# Antibody mutations against a Micromonospora malectin domain-containing carbohydrate-binding protein

Target sequence: MGLRRRQDACHEADIAGTQDDALFRTQRTGETFSYVFKNAPAGTYRIGLDFAEIEKVKAGKRAFDVLAGGKVLLYDHDVQAKVGALTADLNTVIVEHTGGDLKIELRREKGEGDPILNALKVQQDPRL

Starting antibody Fv, numbered sequentially along each chain: VH: QVQLQESGPGLVAPSQSLSITCTVSGFSDTNFGMNWVRQPPGKGLEWLGMIFGDDQEKYNSALKSRLSISKDNSKSQVFLKMNSLHTDDTARYYCARGLTVRRAYWGQGTTLTVSS VL: DIVLTQSPASLSASVGETVTITCRASGNVNGNLAWYQQKQGKSPQLLVYYSKNLADGVPSRFSGSGSGTQYSLKINSLQPDDFGSYYCQHTYMLPQTFGGGTKLEIK

This is the structural model for those sequences.
């Protein structure tokens, strides 16, 4: 059984790859957590997923999935392996939504480290 | 020591079904995910689909209507089933884990020939 | 689905030469691109993950680069053991598709 839980962490070091260090010094974390956008209209959505590995974890020790409406947006995502520690990892994903609740879920895929997320942006693009 | 090993029927007639088993050893994780990939003779690699640790399944859209992937955690086995075989399904079939992380694990593959 | 186009499809080179293989994605994969080497009759072996990171045990004469939709694998000072086929694969979204491959042959 997966339980939704949340933790926040703070780190004082500079974050490379961004001008908004304060945004990346704190982050959401937990074994599994989600964001639900109730009654989202059908359409094309642009989803921004921003991460920074602010703890001293080795590549391979924190890997997780990001899902939206049953679709895997990021699979086995490992921020340390991708960009290194204390470096912004900025991702934009386009999703087609058929209407109803839009759930963005982060879950630990493998390893010991919980998913992290520093910023989430969800916006609907014009359909026509 | 991590090992993946595929086993399958070898030779199958057109229109029949394929069942291939991937046996997994050397992992401590009992809720594992697995990918299936095939390679026709002299051709490139084609991703078929995967099963996640939580049993969610995803498939290559061109083949989805003919594929199913399942697993038995107690036996450390993952299964690929493909229906309505054609001669174009002749290939080496692999199971693989960890395709995106610094270490990927692949089985040796098992050859399927579809011929009358 | 994101389509990966590799070029060249085949390449002849001599031991000691430097070669570059390219992979173009039909959409942005945000650096989520891997390179595999496959020798005749063997399973694919991971060379590069996240576009530029070498897998364990891969010699430093291999290097990956690129961003967005354009990626490259460079092999410096080719050795006899480097001849075989090379595949890119994106791991950004599902399905995790492969490029068509590049066969690297001894000249």
């Amino acid at each position: 059984m997966g339980l939704r839980r949340r933790q926040d962490a703070c780190h004082e070091a500079d974050i490379a790859g961004t001008q908004d260090d304060a945004l990346f010094r704190t982050q959401r974390t937990g074994e599994t957590f989600s964001y639900v956008f109730k009654n989202a209209p059908a359409g094309t959505y642009r989803i921004g997923l921003d991460f920074a590995e602010i703890e001293k974890v080795k590549a391979g020790k924190r890997a997780f999935d990001v899902l939206a409406g049953g679709k895997v947006l990021l699979y086995d995502h490992d921020v340390q392996a991708k960009v290194g520690a204390l470096t912004a990892d900025l991702n934009t994903v386009i999703v087609e939504h058929t209407g109803g609740d839009l759930k963005i879920e982060l879950r630990r895929e493998k390893g010991e480290g919980d998913p992290i997320l520093n910023a989430l942006k969800v916006q609907q693009d014009p359909r026509l | 020591q991590v090992q993946l090993q595929e086993s399958g029927p070898g030779l199958v007639a057109p229109s029949q079904s394929l069942s291939i088993t991937c046996t997994v050893s050397g992992f401590s994780d009992t809720n594992f995910g697995m990918n299936w990939v095939r390679q026709p003779p002299g051709k490139g690699l084609e991703w078929l689909g995967m099963i996640f640790g939580d049993d969610q399944e995803k498939y290559n859209s061109a083949l989805k209507s003919r594929l199913s992937i399942s697993k038995d955690n107690s036996k450390s086995q993952v299964f690929l089933k493909m229906n309505s075989l054609h001669t174009d399904d002749t290939a080496r079939y692999y199971c693989a884990r960890g395709l995106t992380v610094r270490r990927a694990y692949w089985g040796q593959g098992t050859t399927l020939t579809v011929s009358s | 689905d994101i389509v990966l186009t590799q070029s060249p499809a085949s390449l002849s080179a001599s031991v000691g030469e430097t070669v570059t293989i390219t992979c173009r994605a039909s959409g942005n994969v945000n650096g989520n691109l891997a390179w595999y080497q496959q020798k005749q009759g063997k399973s694919p072996q991971l060379l590069v993950y996240y576009s530029k990171n070498l897998a364990d045990g891969v010699p430093s004469r291999f290097s990956g680069s690129g961003s967005g939709t354009q990626y490259s694998l460079k092999i410096n000072s080719l050795q006899p053991d480097d001849f075989g086929s090379y595949y890119c694969q994106h791991t950004y979204m599902l399905p995790q598709t492969f490029g068509g491959g590049t066969k690297l042959e001894i000249k």

Every structure and binding outcome here comes from computation, and none has been measured.

## Design 1: light-chain Y50A

Light-chain Y50, in CDR-L2, hydrogen-bonds to the backbone of target D78 and rests against the target's helical A81 and K82. With alanine here, predicted affinity falls. The complex cannot be modelled reliably, probably because a methyl group replaces neither the ring nor its hydroxyl.

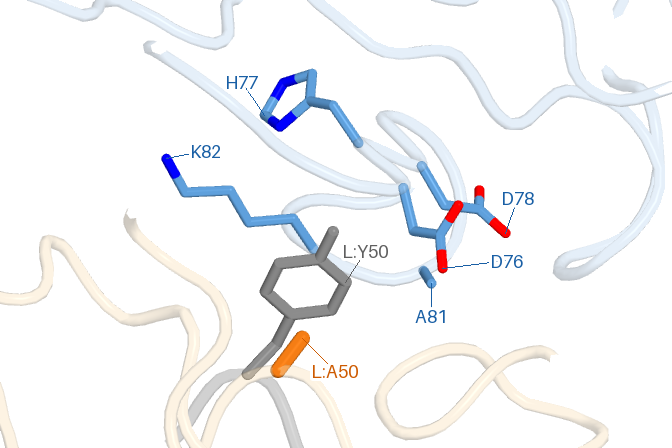
Light-chain Y50A near target D78, A81 and K82, with the old side chain gray, the new one orange and target residues blue. Each close-up shows one of several predicted models, with close polar atoms joined by dashes; the text follows the consensus of the predictions, so the two can differ.

## Design 2: light-chain Y50F

Phenylalanine keeps the ring that lies on target A81 and K82 but removes the hydroxyl. This mutation is expected to reduce affinity. The binding pose becomes uncertain, suggesting that the hydrogen bond to the target D78 backbone matters alongside packing.

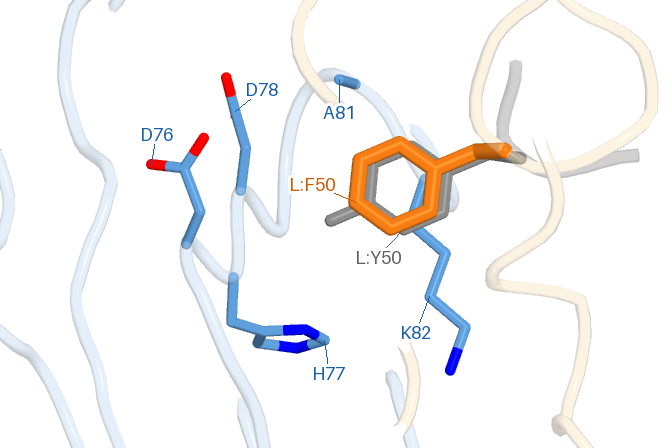
Light-chain Y50F beside target D78, A81 and K82.

## Design 3: heavy-chain D54N + light-chain Y50F

Heavy-chain D54, in CDR-H2, forms a salt bridge with target R107, and its mutation accompanies the same Y50F. Predicted affinity drops, and no dependable pose emerges. Asparagine lacks the charge for a salt bridge, but Y50F is unfavorable alone, so the effect of D54N is unknown.

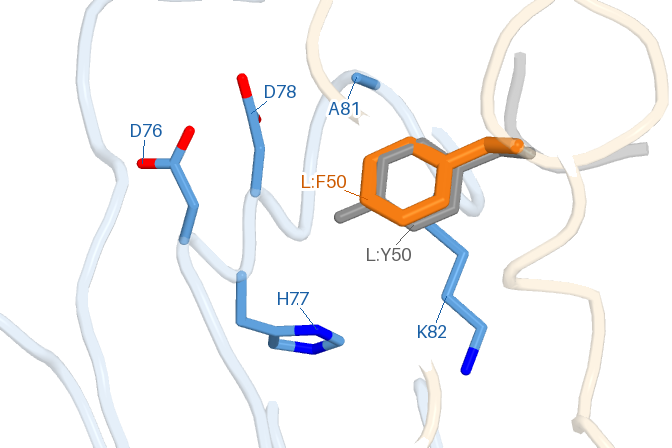
The light-chain Y50F mutation near target D78, A81 and K82.

## Design 4: light-chain Y92K

In CDR-L3, light-chain Y92 lies against target L74 and V93 and hydrogen-bonds to the backbone of target T92. Lysine is expected to reduce affinity. Its contacts cannot be assigned, though a charged side chain plausibly suits this hydrophobic patch poorly.

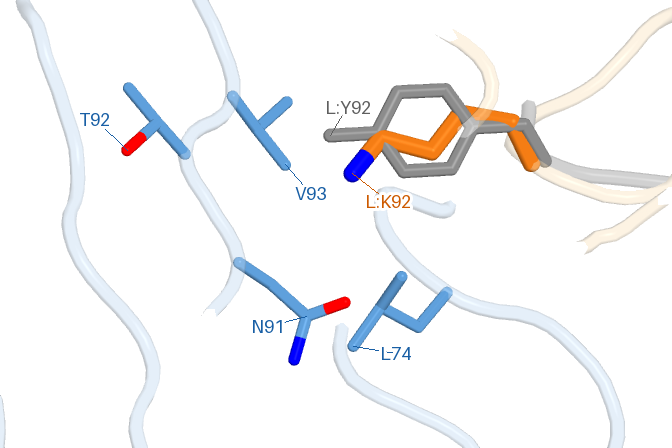
Light-chain Y92K overlaid on the parent pose, near target L74, T92 and V93.

## Design 5: light-chain N30R + Y50E

Light-chain N30, in CDR-L1, bonds through its backbone to target K82, which light-chain Y50 also touches. Predicted affinity falls for the pair, leaving the pose unresolved. Losing the tyrosine may be explanation enough, although arginine could also repel target K82.

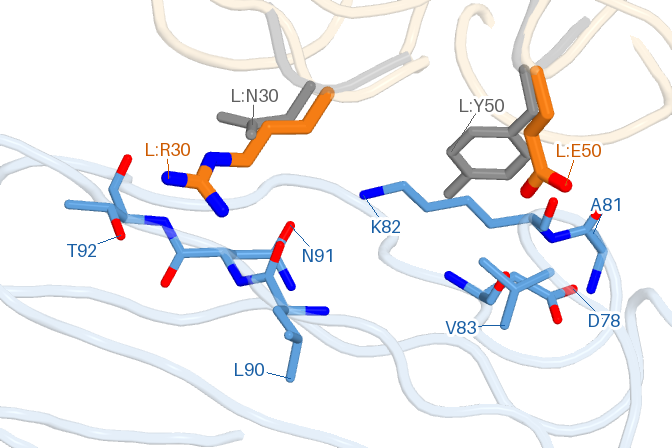
Light-chain N30R + Y50E overlaid on the parent pose, near target D78, K82 and N91.

## Design 6: heavy-chain V101Q

Heavy-chain V101, in CDR-H3, only grazes target D76 and K110. Glutamine is expected to enhance affinity. It packs against target D76 and hydrogen-bonds to both its backbone and side chain. The longer, polar residue probably satisfies groups that valine cannot, and V101Q joins the parent sequence.

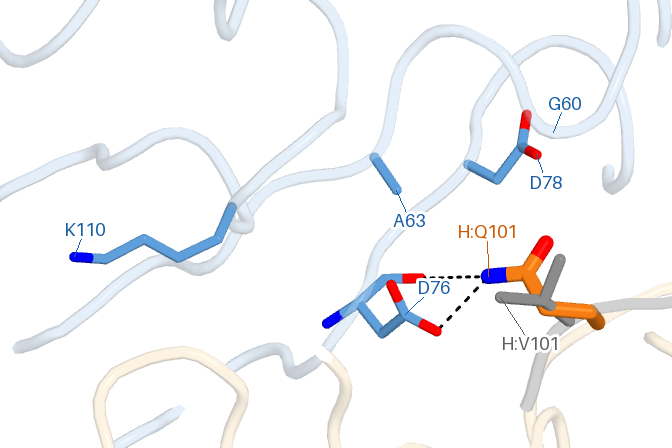
Heavy-chain V101Q near target D76, D78 and K110.

## Design 7: light-chain N30Y + Y49F

In the updated parent, light-chain N30 touches target N91 and hydrogen-bonds to target K82 and the T92 backbone. Light-chain Y49, a framework residue, brushes target A81. Predicted affinity falls sharply, with no trustworthy pose. Tyrosine may be too bulky for the asparagine's place, but neither mutation is tested alone.

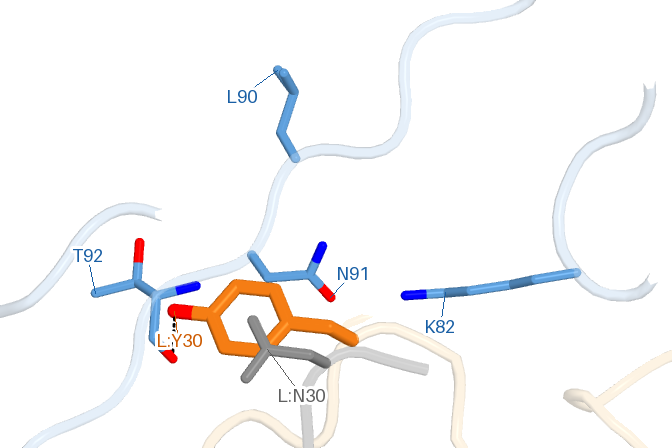
The light-chain N30Y mutation near target K82, N91 and T92.

## Design 8: heavy-chain T100S + light-chain N32Y

Heavy-chain T100, in CDR-H3, hydrogen-bonds to target D76, while light-chain N32, in CDR-L1, makes glancing contact with target H77, K82 and N91. The combination is expected to reduce affinity greatly. The pose is uncertain. Crowding by the new ring is one possible cause, though the two effects cannot be separated.

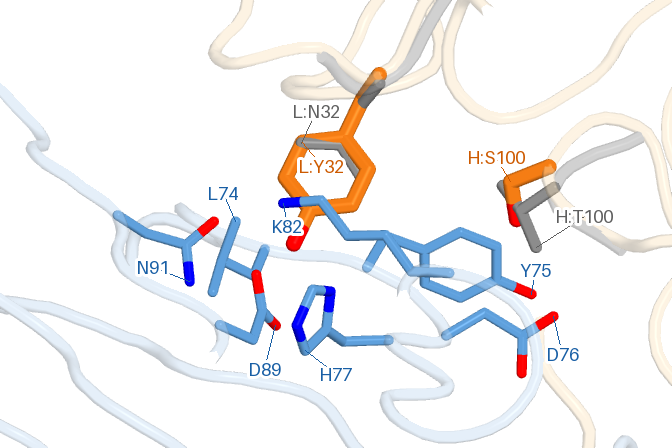
Heavy-chain T100S + light-chain N32Y overlaid on the parent pose, near target D76, H77, K82 and N91.

## Design 9: heavy-chain G33I

Heavy-chain G33, in CDR-H1, has no consistent contact with the target. With isoleucine, predicted affinity rises. The new side chain packs against target D76 and E109, probably filling space that glycine leaves empty. Hydrogen bonds also appear from heavy-chain N31 and T100 to the backbones of target K110 and D76, respectively, and from light-chain N32 to target K82. G33I is carried forward.

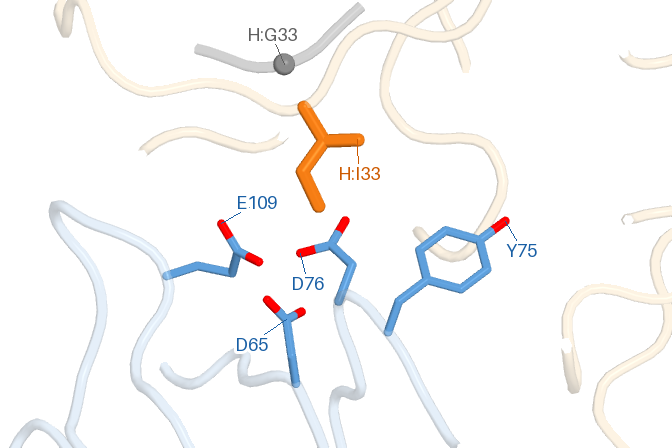
Heavy-chain G33I among target Y75, D76 and E109.

## Design 10: light-chain Y50W

Light-chain Y50 still bonds to the target D78 backbone and covers target A81 and K82. Tryptophan brings a steep fall in predicted affinity and no reliable pose. Although aromatic and able to donate a hydrogen bond, it is wider and probably misplaces that donor.

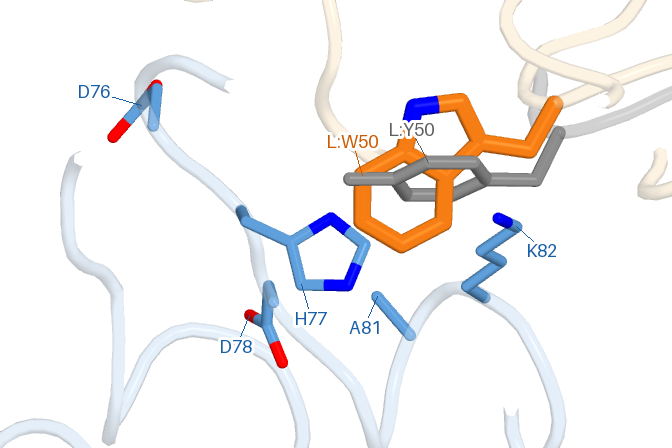
Light-chain Y50W beside target D78, A81 and K82.

## Design 11: heavy-chain F52Y + G53L

In CDR-H2, heavy-chain F52 sits against target D65, V72 and Y75, and G53 skims target E109 and K110. These mutations are expected to reduce affinity.

Tyrosine keeps the packing and adds a hydrogen bond to target D65, while leucine only grazes target D65 and R107. Heavy-chain I33 trades target D76 and E109 for Y75, and heavy-chain N31 loses its bond to target K110, which heavy-chain D29 now touches. This rearrangement may cost more than the new bond provides.

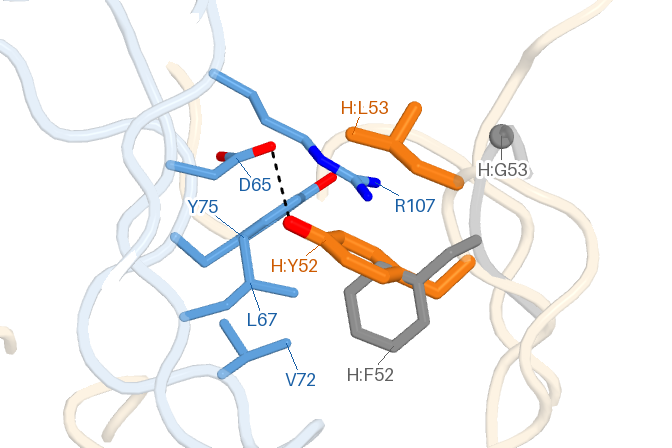
Heavy-chain F52Y + G53L near target D65, V72, Y75 and R107, with the parent overlaid on the new pose.

## Design 12: heavy-chain Q101W + light-chain L94W

Heavy-chain Q101 hydrogen-bonds to target D76, and light-chain L94, in CDR-L3, nestles against target V72 and Y75. Predicted affinity plunges, and the antibody cannot be placed with confidence. Loss of the glutamine's bonds, crowding by either tryptophan, or both could be responsible.

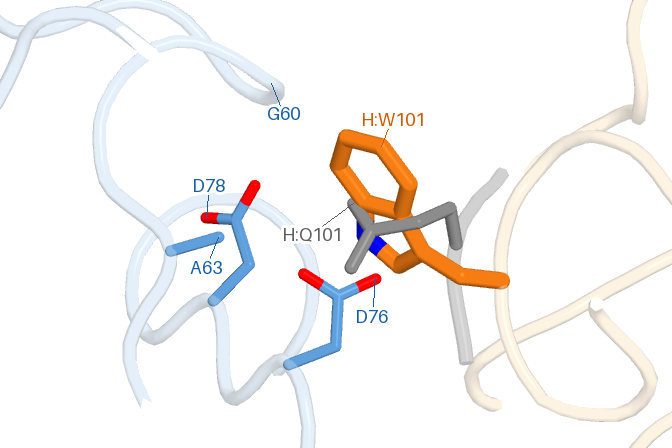
The heavy-chain Q101W mutation near target D76 and D78.

## Design 13: light-chain Y50N

A small amide replaces the tyrosine that spans target D78, A81 and K82. This is expected to reduce affinity substantially, and the pose is unresolved. Asparagine can donate a hydrogen bond but probably lacks the reach and flat surface. Every replacement tried here points to a need for both tyrosine's shape and its hydroxyl.

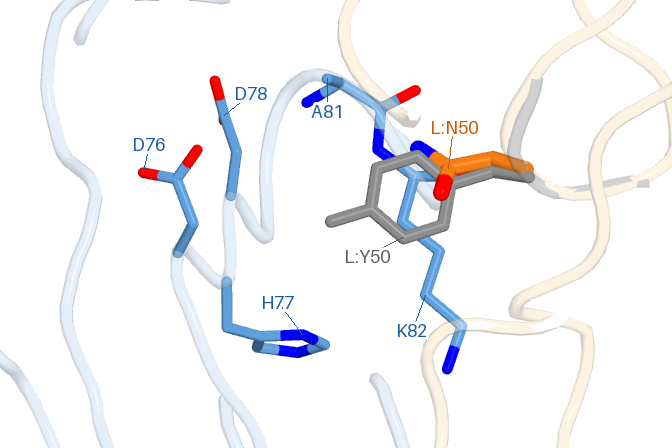
Light-chain Y50N overlaid on the parent pose, near target D78, A81 and K82.

## Design 14: heavy-chain T100S + light-chain Y92I

Heavy-chain T100 touches target Y75 and hydrogen-bonds to target D76. Light-chain Y92 covers target L74 and V93 and bonds to the target T92 backbone. Predicted affinity rises, and both mutations enter the parent sequence.

Serine makes no lasting contact, while isoleucine keeps the hydrophobic packing without the hydrogen bond. Light-chain M93 gains a backbone-to-backbone bond with target L73, light-chain N32 bonds to target N91, and heavy-chain I33 reaches target Y75. Smaller side chains may let the loops settle closer, though neither mutation can be credited alone. T100S being tolerated here hints that N32Y drove the loss in design 8, albeit in a different parent.

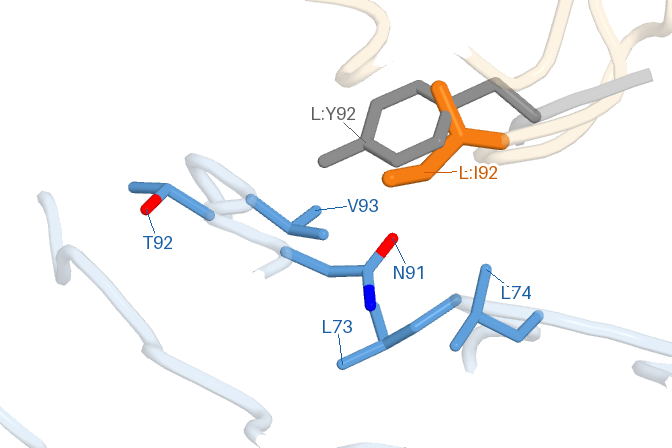
The light-chain Y92I mutation near target L73, L74 and V93.

## Design 15: light-chain T91Y + L94M

Light-chain T91, in CDR-L3, has no persistent target contact, whereas L94 lies on target V72 and Y75. Together the mutations are expected to reduce affinity markedly. Without a credible pose the cause is unclear: tyrosine may crowd the loop, or methionine may fit less snugly than leucine.

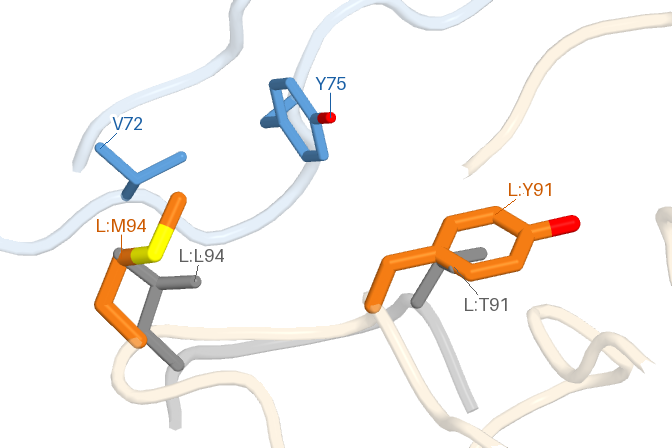
Light-chain T91Y + L94M overlaid with the parent side chains, near target V72 and Y75.

## The resulting antibody

Design 14 is the best overall, carrying heavy-chain G33I + T100S + V101Q and light-chain Y92I. Its interface is modelled with confidence, and its predicted affinity is far above that of the starting antibody.

Final sequence: VH: QVQLQESGPGLVAPSQSLSITCTVSGFSDTNFIMNWVRQPPGKGLEWLGMIFGDDQEKYNSALKSRLSISKDNSKSQVFLKMNSLHTDDTARYYCARGLSQRRAYWGQGTTLTVSS VL: DIVLTQSPASLSASVGETVTITCRASGNVNGNLAWYQQKQGKSPQLLVYYSKNLADGVPSRFSGSGSGTQYSLKINSLQPDDFGSYYCQHTIMLPQTFGGGTKLEIK

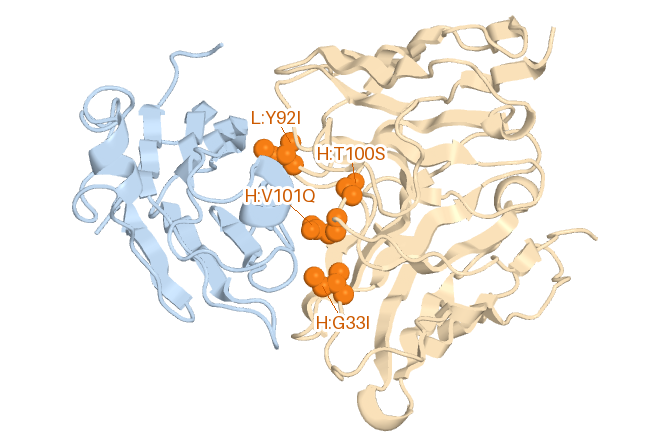
The final complex, with the target pale blue, the antibody pale orange and the mutated side chains as orange spheres.

## What this target wants from a binder

The predictions favor hydrophobic side chains over target V72, L74, Y75 and V93, supplied by heavy-chain M50 and F52 and light-chain I92, M93 and L94. Around target D76, they favor isoleucine for packing at heavy-chain 33 and glutamine for hydrogen bonding at heavy-chain 101. At target D78, A81 and K82, they consistently prefer tyrosine at light-chain 50.

Polar contacts complete the modelled interface. Light-chain N30 and N32 engage target K82 and N91, and heavy-chain D54 pairs with target R107, although these positions are never changed alone.

The predictions argue against replacing light-chain Y50 or putting lysine at light-chain 92. Less certainly, since the evidence comes from paired mutations, they disfavor bulky aromatics at light-chain 30, 32, 91 and 94 and heavy-chain 101, and enlarging heavy-chain 52 and 53 together.